# Fitting a nanobody to a helix-turn-helix surface

How does a binder grip a surface where hydrocarbon side chains sit among amides and charges? Covering hydrocarbon is generally favorable, but each polar group buried alongside it gives up water and needs a new partner. That is the problem posed by this site on a helix-turn-helix protein from Bacteroidota.

The target sequence is: MLRVKEVAKSKNISLEQLANILQINRVTLSRTINGNPTVETLTKIANALDVEINELFSSSKGNTKLHGYVEYKNEVYRINSKKDLENLLDVVNP

The starting nanobody is: QLQLVESGGGLVQAGGSMRLSCAASRNTEYMSVGWHRQAPGKQRELVAKIFLGLTDYADSVKGRFTISRDNTKNTVYLQMNSLKVEDTAVYYCAAEDFARGEWYWGQGTQVTVSS

The predicted pose of the binder on its target:
């Protein structure tokens, strides 16, 4: 689960501003943050908001765990934990 | 591509003032633009940056240096007051393009503060 809207709000950055920073329109940004963005896109968002990439994820309630999907170099990585995020970052930035 | 050209560097006496300018070849309004410096034998360090009107300064320059931006001229300024010999360094303008995940750097301008 991505919490880009919440993090942007905490940094006083509107989604309109974030779209301008990323040079995409607001509709494309909404689709991106509600879908399966690439690691490159998530990194760009994290850098623009001055946060670590793991701060863009939230965990599910109850027995559930952090989960989501990230695409890197045409591969889809399932993210089910903070450790999965750390492992993916090692692949991107060895 | 983005080109950054610094100007305004040179020799100045301690206690003096100097203003550096960084002219960009295109609009940088949605980029983080700032100044980094590298003294001989030292690592390059962030001096000041400005992003969407928010400024950030190295502790060593707070209260003495002021960064500002004029988006109509695609130019970022560093006003340096109460200069110290320790401020002697090559000053680089840098811009972070978050859309492309890229950094752009100027060629640098020498600032020399004499006692």
């Amino acid at each position: 689960m991505l919490r880009v809207k919440e993090v942007a709000k905490s940094k006083n950055i509107s989604l309109e501003q974030l779209a301008n920073i990323l040079q995409i329109n607001r509709v494309t940004l909404s689709r991106t943050i509600n879908g399966n963005p690439t690691v490159e896109t998530l990194t760009k968002i994290a850098n623009a908001l001055d946060v670590e990439i793991n701060e863009l994820f939230s965990s599910s309630k109850g027995n559930t765990k952090l989960h989501g999907y990230v695409e890197y170099k045409n591969e889809v990585y399932r993210i089910n934990s903070k450790k999965d995020l750390e492992n993916l970052l090692d692949v991107v930035n060895p | 591509q983005l080109q950054l050209v610094e100007s305004g560097g040179g020799l100045v006496q301690a206690g003096g003032s100097m203003r550096l300018s960084c002219a960009a070849s295109r609009n940088t309004e949605y980029m983080s633009v700032g100044w980094h410096r590298q003294a001989p034998g030292k690592q390059r360090e962030l001096v000041a940056k400005i992003f969407l009107g928010l400024t950030d300064y190295a502790d060593s320059v707070k209260g003495r240096f002021t960064i500002s931006r004029d988006n109509t001229k695609n130019t970022v300024y560093l006003q340096m007051n109460s200069l110290k010999v320790e401020d002697t360094a090559v000053y680089y303008c840098a811009a972070e393009d978050f859309a492309r995940g890229e950094w752009y750097w100027g060629q640098g301008t020498q600032v020399t503060v004499s006692s």

All structures and binding outcomes here are computed predictions, not measurements. Numbering is sequential along each chain, with no antibody scheme.

At the start, the binder's Y30, F51 and F98, from the loops CDR1, CDR2 and CDR3 respectively, gather around target I21, which lies in a helix. Each candidate is made from the current lead, the best design so far, and compared with it.

## Target I21 and the neighboring Q23 loop

In CDR3, R100 hydrogen-bonds to target Q23. What does R100F do? The candidate is predicted to bind far worse, with no reliable placement on the target. Phenylalanine has neither arginine's charge nor its flexibility, and either loss may matter.

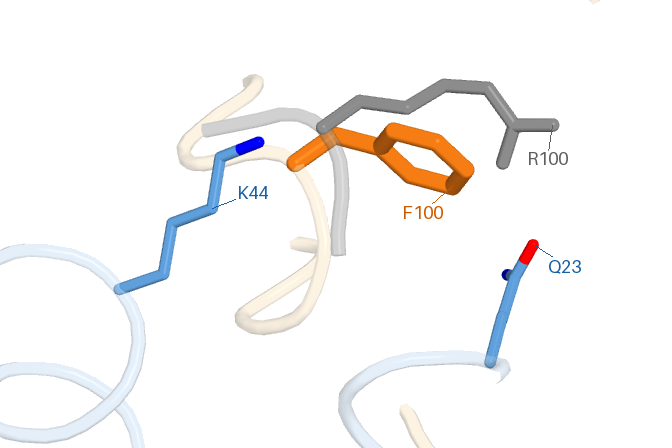
R100F is overlaid on the earlier pose near target Q23 and K44, with the old side chain gray, the new one orange and target residues blue. These views use one predicted model apiece and draw its polar contacts as dashes; the text counts only contacts that most of the models share.

F51 in CDR2 rests against target I21. How does F51I fare? It is predicted to be severely damaging, and the binding mode becomes uncertain. Isoleucine is still hydrophobic, but it branches beside the backbone, a shape that may fit poorly here.

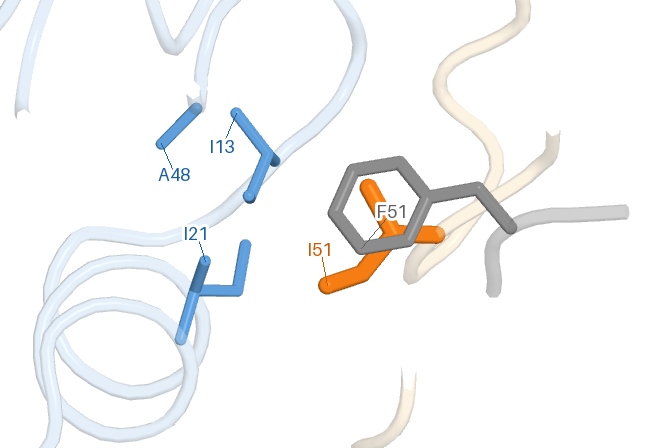
F51I is shown with target I13, I21 and A48.

What about D97A, at a CDR3 aspartate that only grazes target Q23? A far weaker binder is expected, without a dependable pose. So slight a contact does not explain the loss; perhaps the aspartate helps shape its own loop.

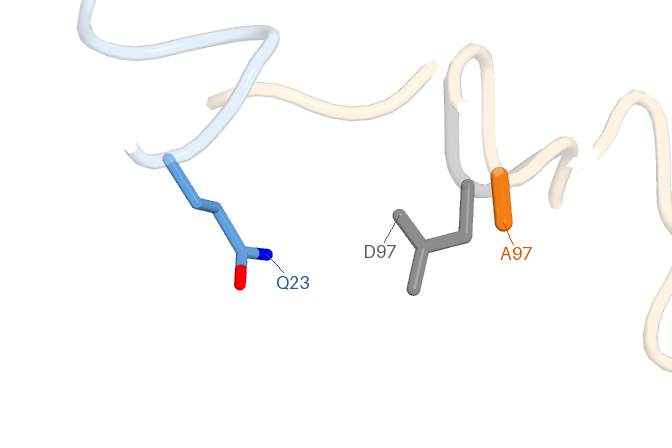
D97A is overlaid on the earlier pose beside target Q23.

The binder's F98 lies against target I21, N47 and A48. What follows from F98W? Predicted binding falls sharply, and no convincing complex emerges. The space between these helical residues may suit a single ring better than tryptophan's fused pair.

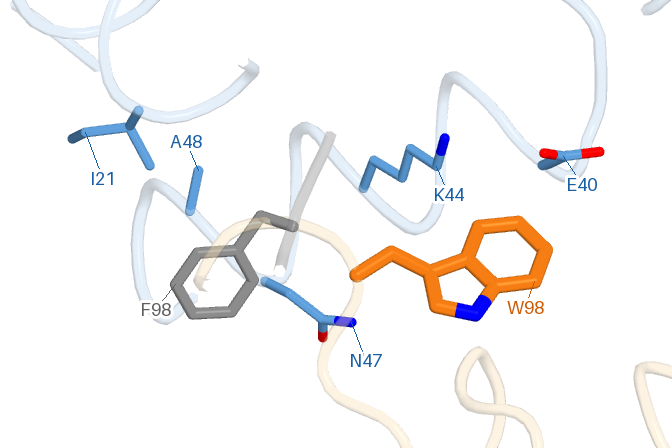
F98W appears among target I21, K44, N47 and A48.

And R100W, which puts tryptophan in place of the arginine bonded to target Q23? This is predicted to be highly damaging, leaving the pose unresolved. As with phenylalanine, a rigid, uncharged ring seems ill suited to this polar edge.

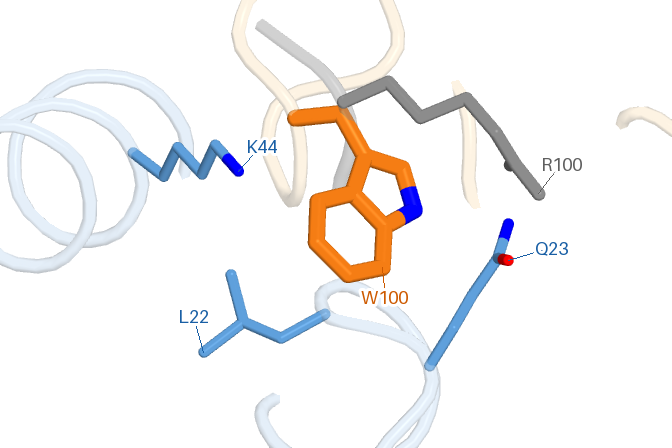
R100W is overlaid on the earlier pose near target L22, Q23 and K44.

Y30 in CDR1 leans on target N20 and I21 and hydrogen-bonds to N20. What happens with Y30S? The candidate is expected to be a much weaker binder and cannot be placed with confidence. Serine keeps a hydroxyl, but probably cannot cover the helix as a ring does.

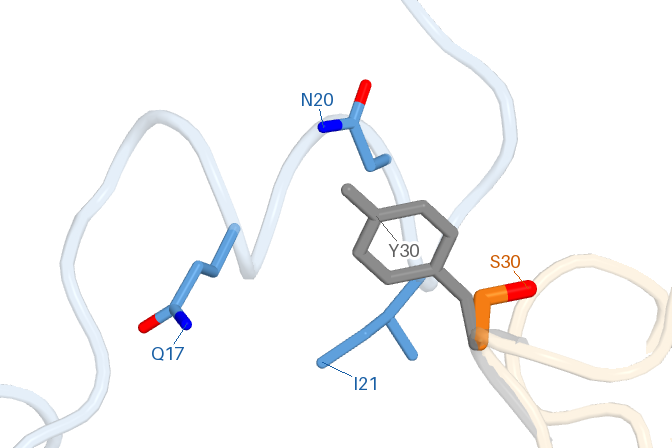
Y30S is overlaid on the earlier pose by target Q17, N20 and I21.

The binder's A99 nestles against target L22 and Q23, with a backbone hydrogen bond to target K44. How does A99L compare? It is predicted to bind far worse, with no trustworthy pose. Where the backbone comes this close, there may be little room beyond a methyl group.

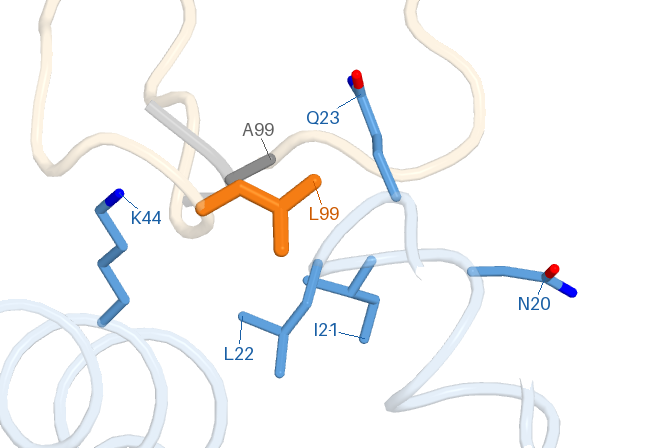
A99L is overlaid on the earlier pose among target I21, L22, Q23 and K44.

## The CDR2 side

The current lead is still the starting design, whose L54 makes no lasting contact with the target. What does L54N bring? It is predicted to be highly advantageous and is carried forward. The asparagine has no steady partner in this candidate either, so contacts do not explain the gain. A small polar group may be better suited to an exposed position.

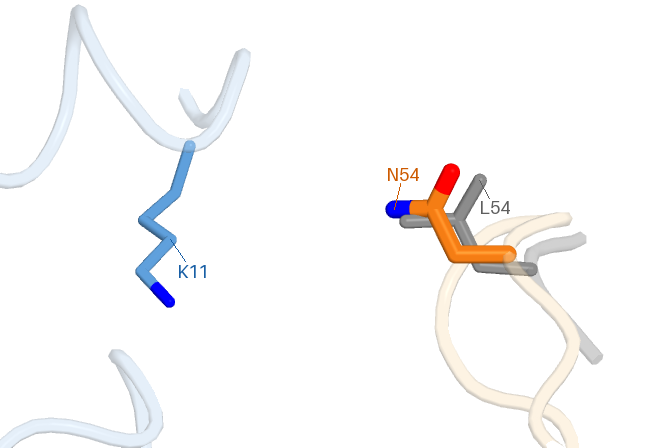
L54N is shown near target K11.

What of F51L, which replaces the binder's ring against target I21 with leucine? This candidate is predicted to bind better and becomes the current lead. L51 keeps the I21 contact, while binder Y30 and L52 now meet target Q17, and binder K49 forms a salt bridge with target D50. Leucine is smaller than phenylalanine and branches farther out than isoleucine, which may let the surrounding loops settle closer.

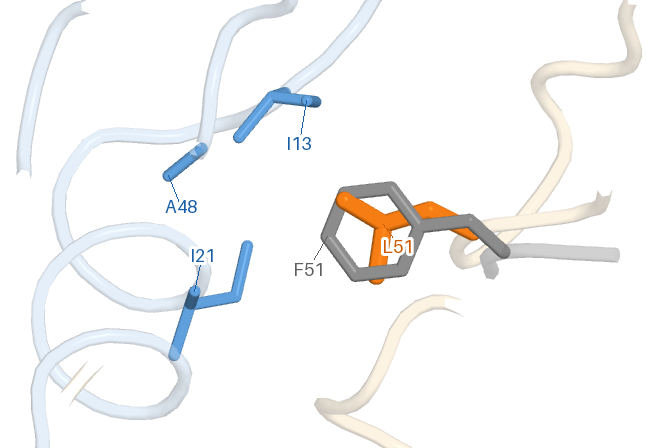
F51L appears with target I13, I21 and A48.

## The helix face and its polar edges

Binder Y30 now spans target Q17, N20 and I21, still hydrogen-bonding to N20. How does Y30L fare? A far weaker binder is expected, with no well-defined pose. Hydrophobicity alone appears insufficient on this stretch of helix.

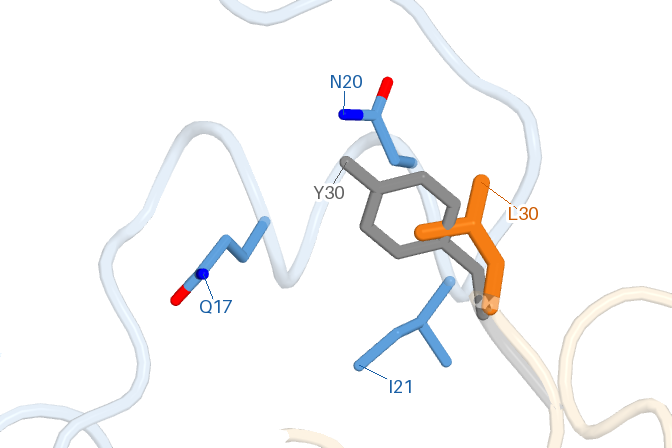
Y30L is overlaid on the earlier pose beside target Q17, N20 and I21.

In the current lead, N54 hydrogen-bonds to the backbone of target K11. What does N54W do? It is predicted to be severely damaging, and the complex is no longer reliably modelled. Both leucine and tryptophan trail asparagine here, suggesting a preference for a compact polar side chain.

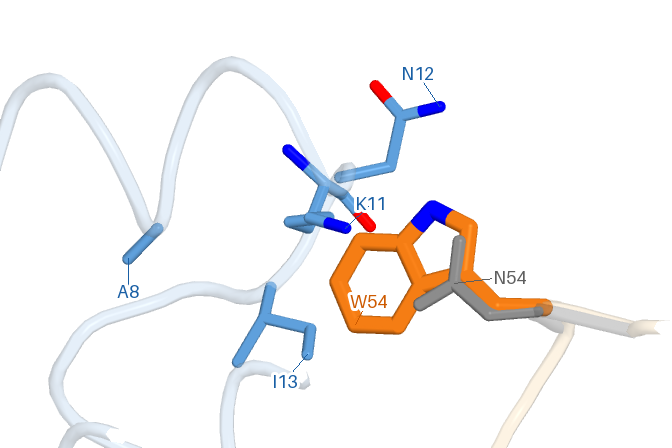
N54W is overlaid on the earlier pose near target A8, K11, N12 and I13.

What if the arginine bonded to target Q23 becomes lysine, in R100K? The substitution is predicted to be tolerated, with binding about unchanged, and the lead keeps arginine. Lysine holds no steady target contact, so the hydrogen bond looks dispensable. What it shares with arginine, and the aromatics lack, is a flexible chain with a positive charge.

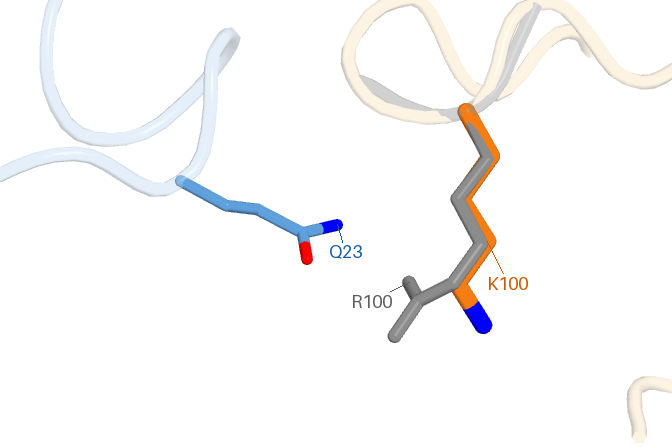
R100K is shown beside target Q23.

Y30G removes the binder side chain that covers target Q17, N20 and I21. With what result? The candidate is predicted to bind far worse and finds no clear placement. Lost surface is a likely cause, and glycine may also loosen CDR1.

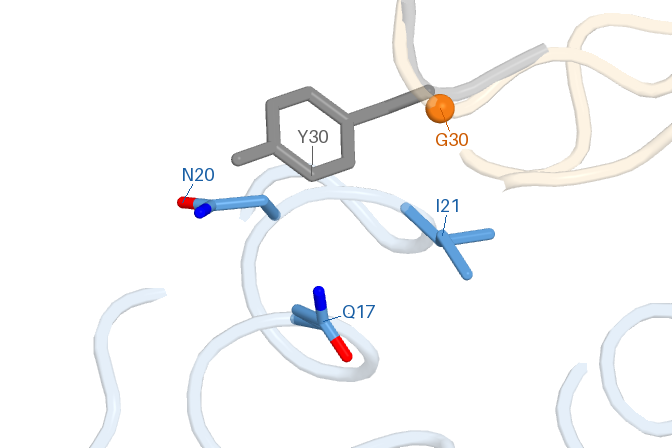
Y30G is overlaid on the earlier pose with target Q17, N20 and I21.

How about Y30Q, offering an amide where tyrosine meets target Q17, N20 and I21? It is expected to give a much weaker binder. Glutamine touches only N20 and lacks the hydrogen bond, suggesting that a slim polar chain cannot stand in for a broad ring.

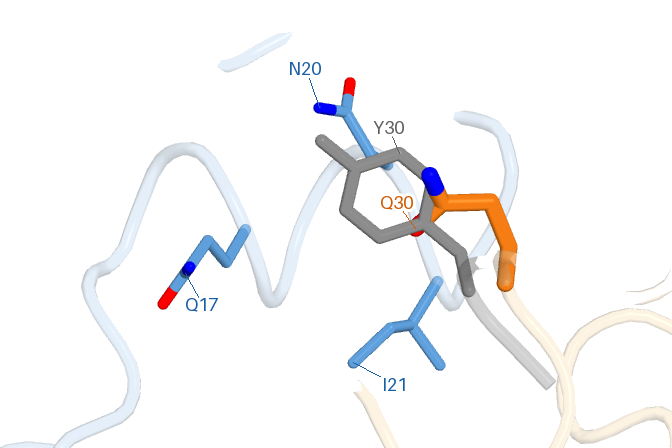
Y30Q appears beside target Q17, N20 and I21.

And Y30W, which replaces the tyrosine on that same target patch with tryptophan? This is predicted to be tolerated, roughly matching the current lead, which retains Y30. Tryptophan covers target Q17, N20 and I21 without the hydrogen bond. Set beside serine, leucine, glycine and glutamine, it points to the aromatic face as the feature that matters.

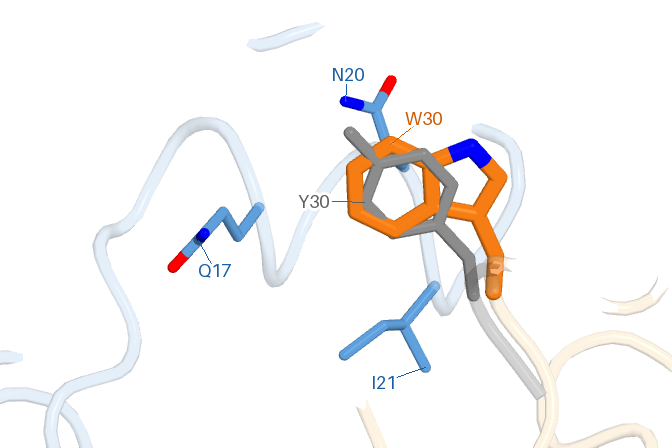
Y30W is shown against target Q17, N20 and I21.

## Toward target K44 and D50

G101 in CDR3 has no persistent target contact. What comes of G101S? The candidate is expected to be a stronger binder and takes over as the current lead. Serine only brushes target K44, too little to explain the gain clearly. It may steady the loop, since its backbone has less freedom than glycine's.

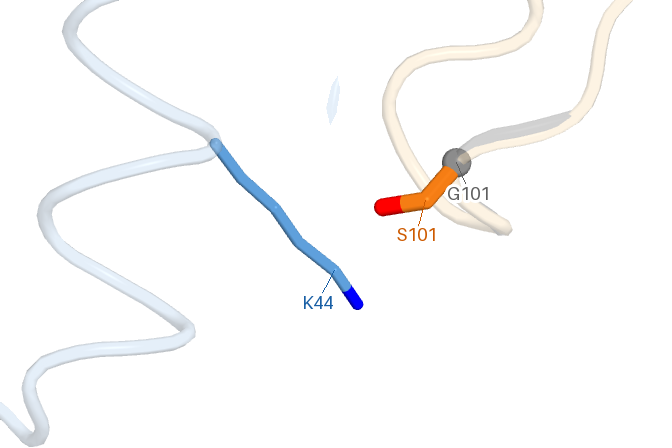
G101S appears near target K44.

E96, also in CDR3, likewise has no steady partner on the target. What does the charge reversal E96R do? It is predicted to be highly damaging. The arginine forms salt bridges with target D50 and E52, but the nanobody sits in a different pose. Those pairings presumably fail to make up for the arrangement that is lost.

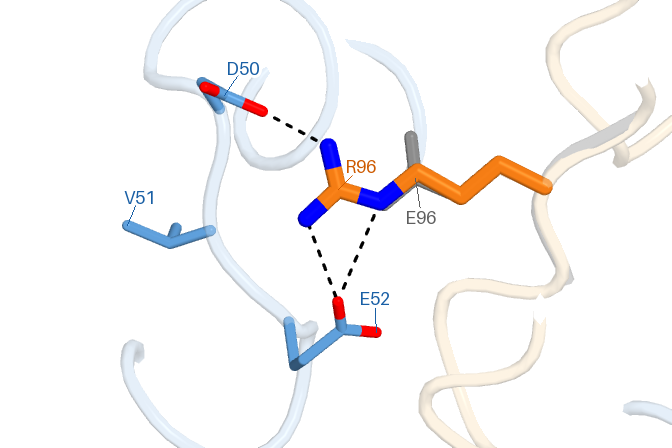
E96R is shown with target D50, V51 and E52, with the old binder overlaid on the new pose.

Binder L51 sits against target I21. How does L51W compare? It is predicted to bind far worse. Tryptophan gives up I21, instead lying against target D50 and hydrogen-bonding to the backbone of target A48. It is probably too large for the space that leucine fills.

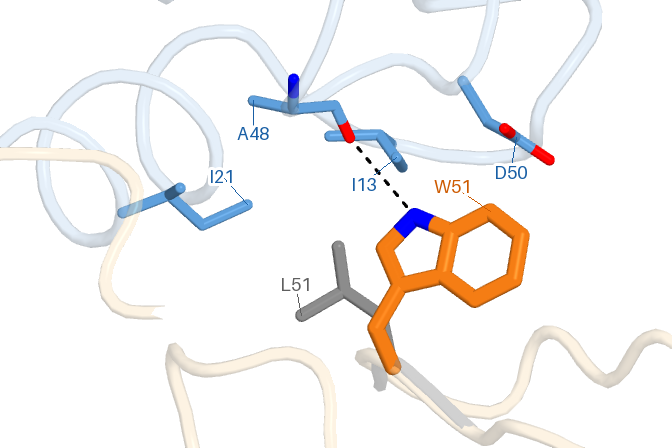
L51W appears among target I13, I21, A48 and D50.

## The whole interface

The best design overall carries F51L, L54N and G101S. It is predicted to bind far better than the start, and its interface is modelled with confidence.

Its sequence is: QLQLVESGGGLVQAGGSMRLSCAASRNTEYMSVGWHRQAPGKQRELVAKILLGNTDYADSVKGRFTISRDNTKNTVYLQMNSLKVEDTAVYYCAAEDFARSEWYWGQGTQVTVSS

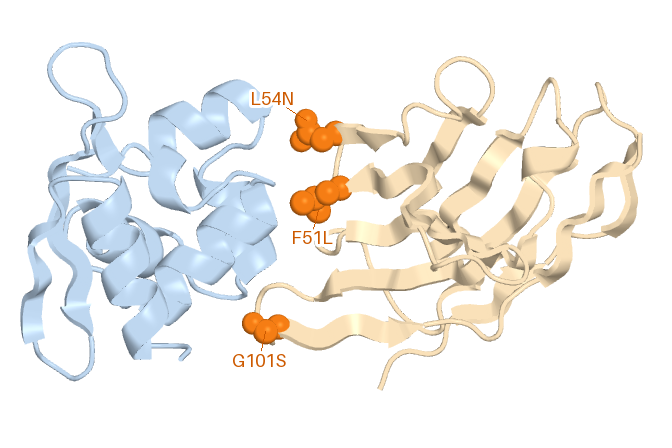
The final complex shows the target in pale blue and the binder in pale orange, with side chains that differ from the start as orange spheres.

What, then, does this target want? The predictions favor a closely fitted hydrophobic cluster around target I21: tyrosine or tryptophan at binder position 30, leucine at 51 and phenylalanine at 98. Beside it, they favor a small alanine at 99, whose backbone can reach target K44.

Around that cluster, the predictions favor a compact polar asparagine at binder position 54, a flexible positive residue at 100 and serine over glycine at 101, with the acidic E96 and D97 retained. Binder K49 pairs with target D50, and binder L52 meets target Q17, though neither is tested by substitution. Binder D56 lies near the like charge of target D50, a possible liability that is also untested.

The predictions disfavor extra bulk at binder positions 51, 54, 98 and 99, isoleucine at 51, aromatics at 100 and loss of the ring at 30. They also caution against judging a residue by its contacts alone, since one that hardly meets the target can matter greatly, and new salt bridges can accompany much weaker predicted binding.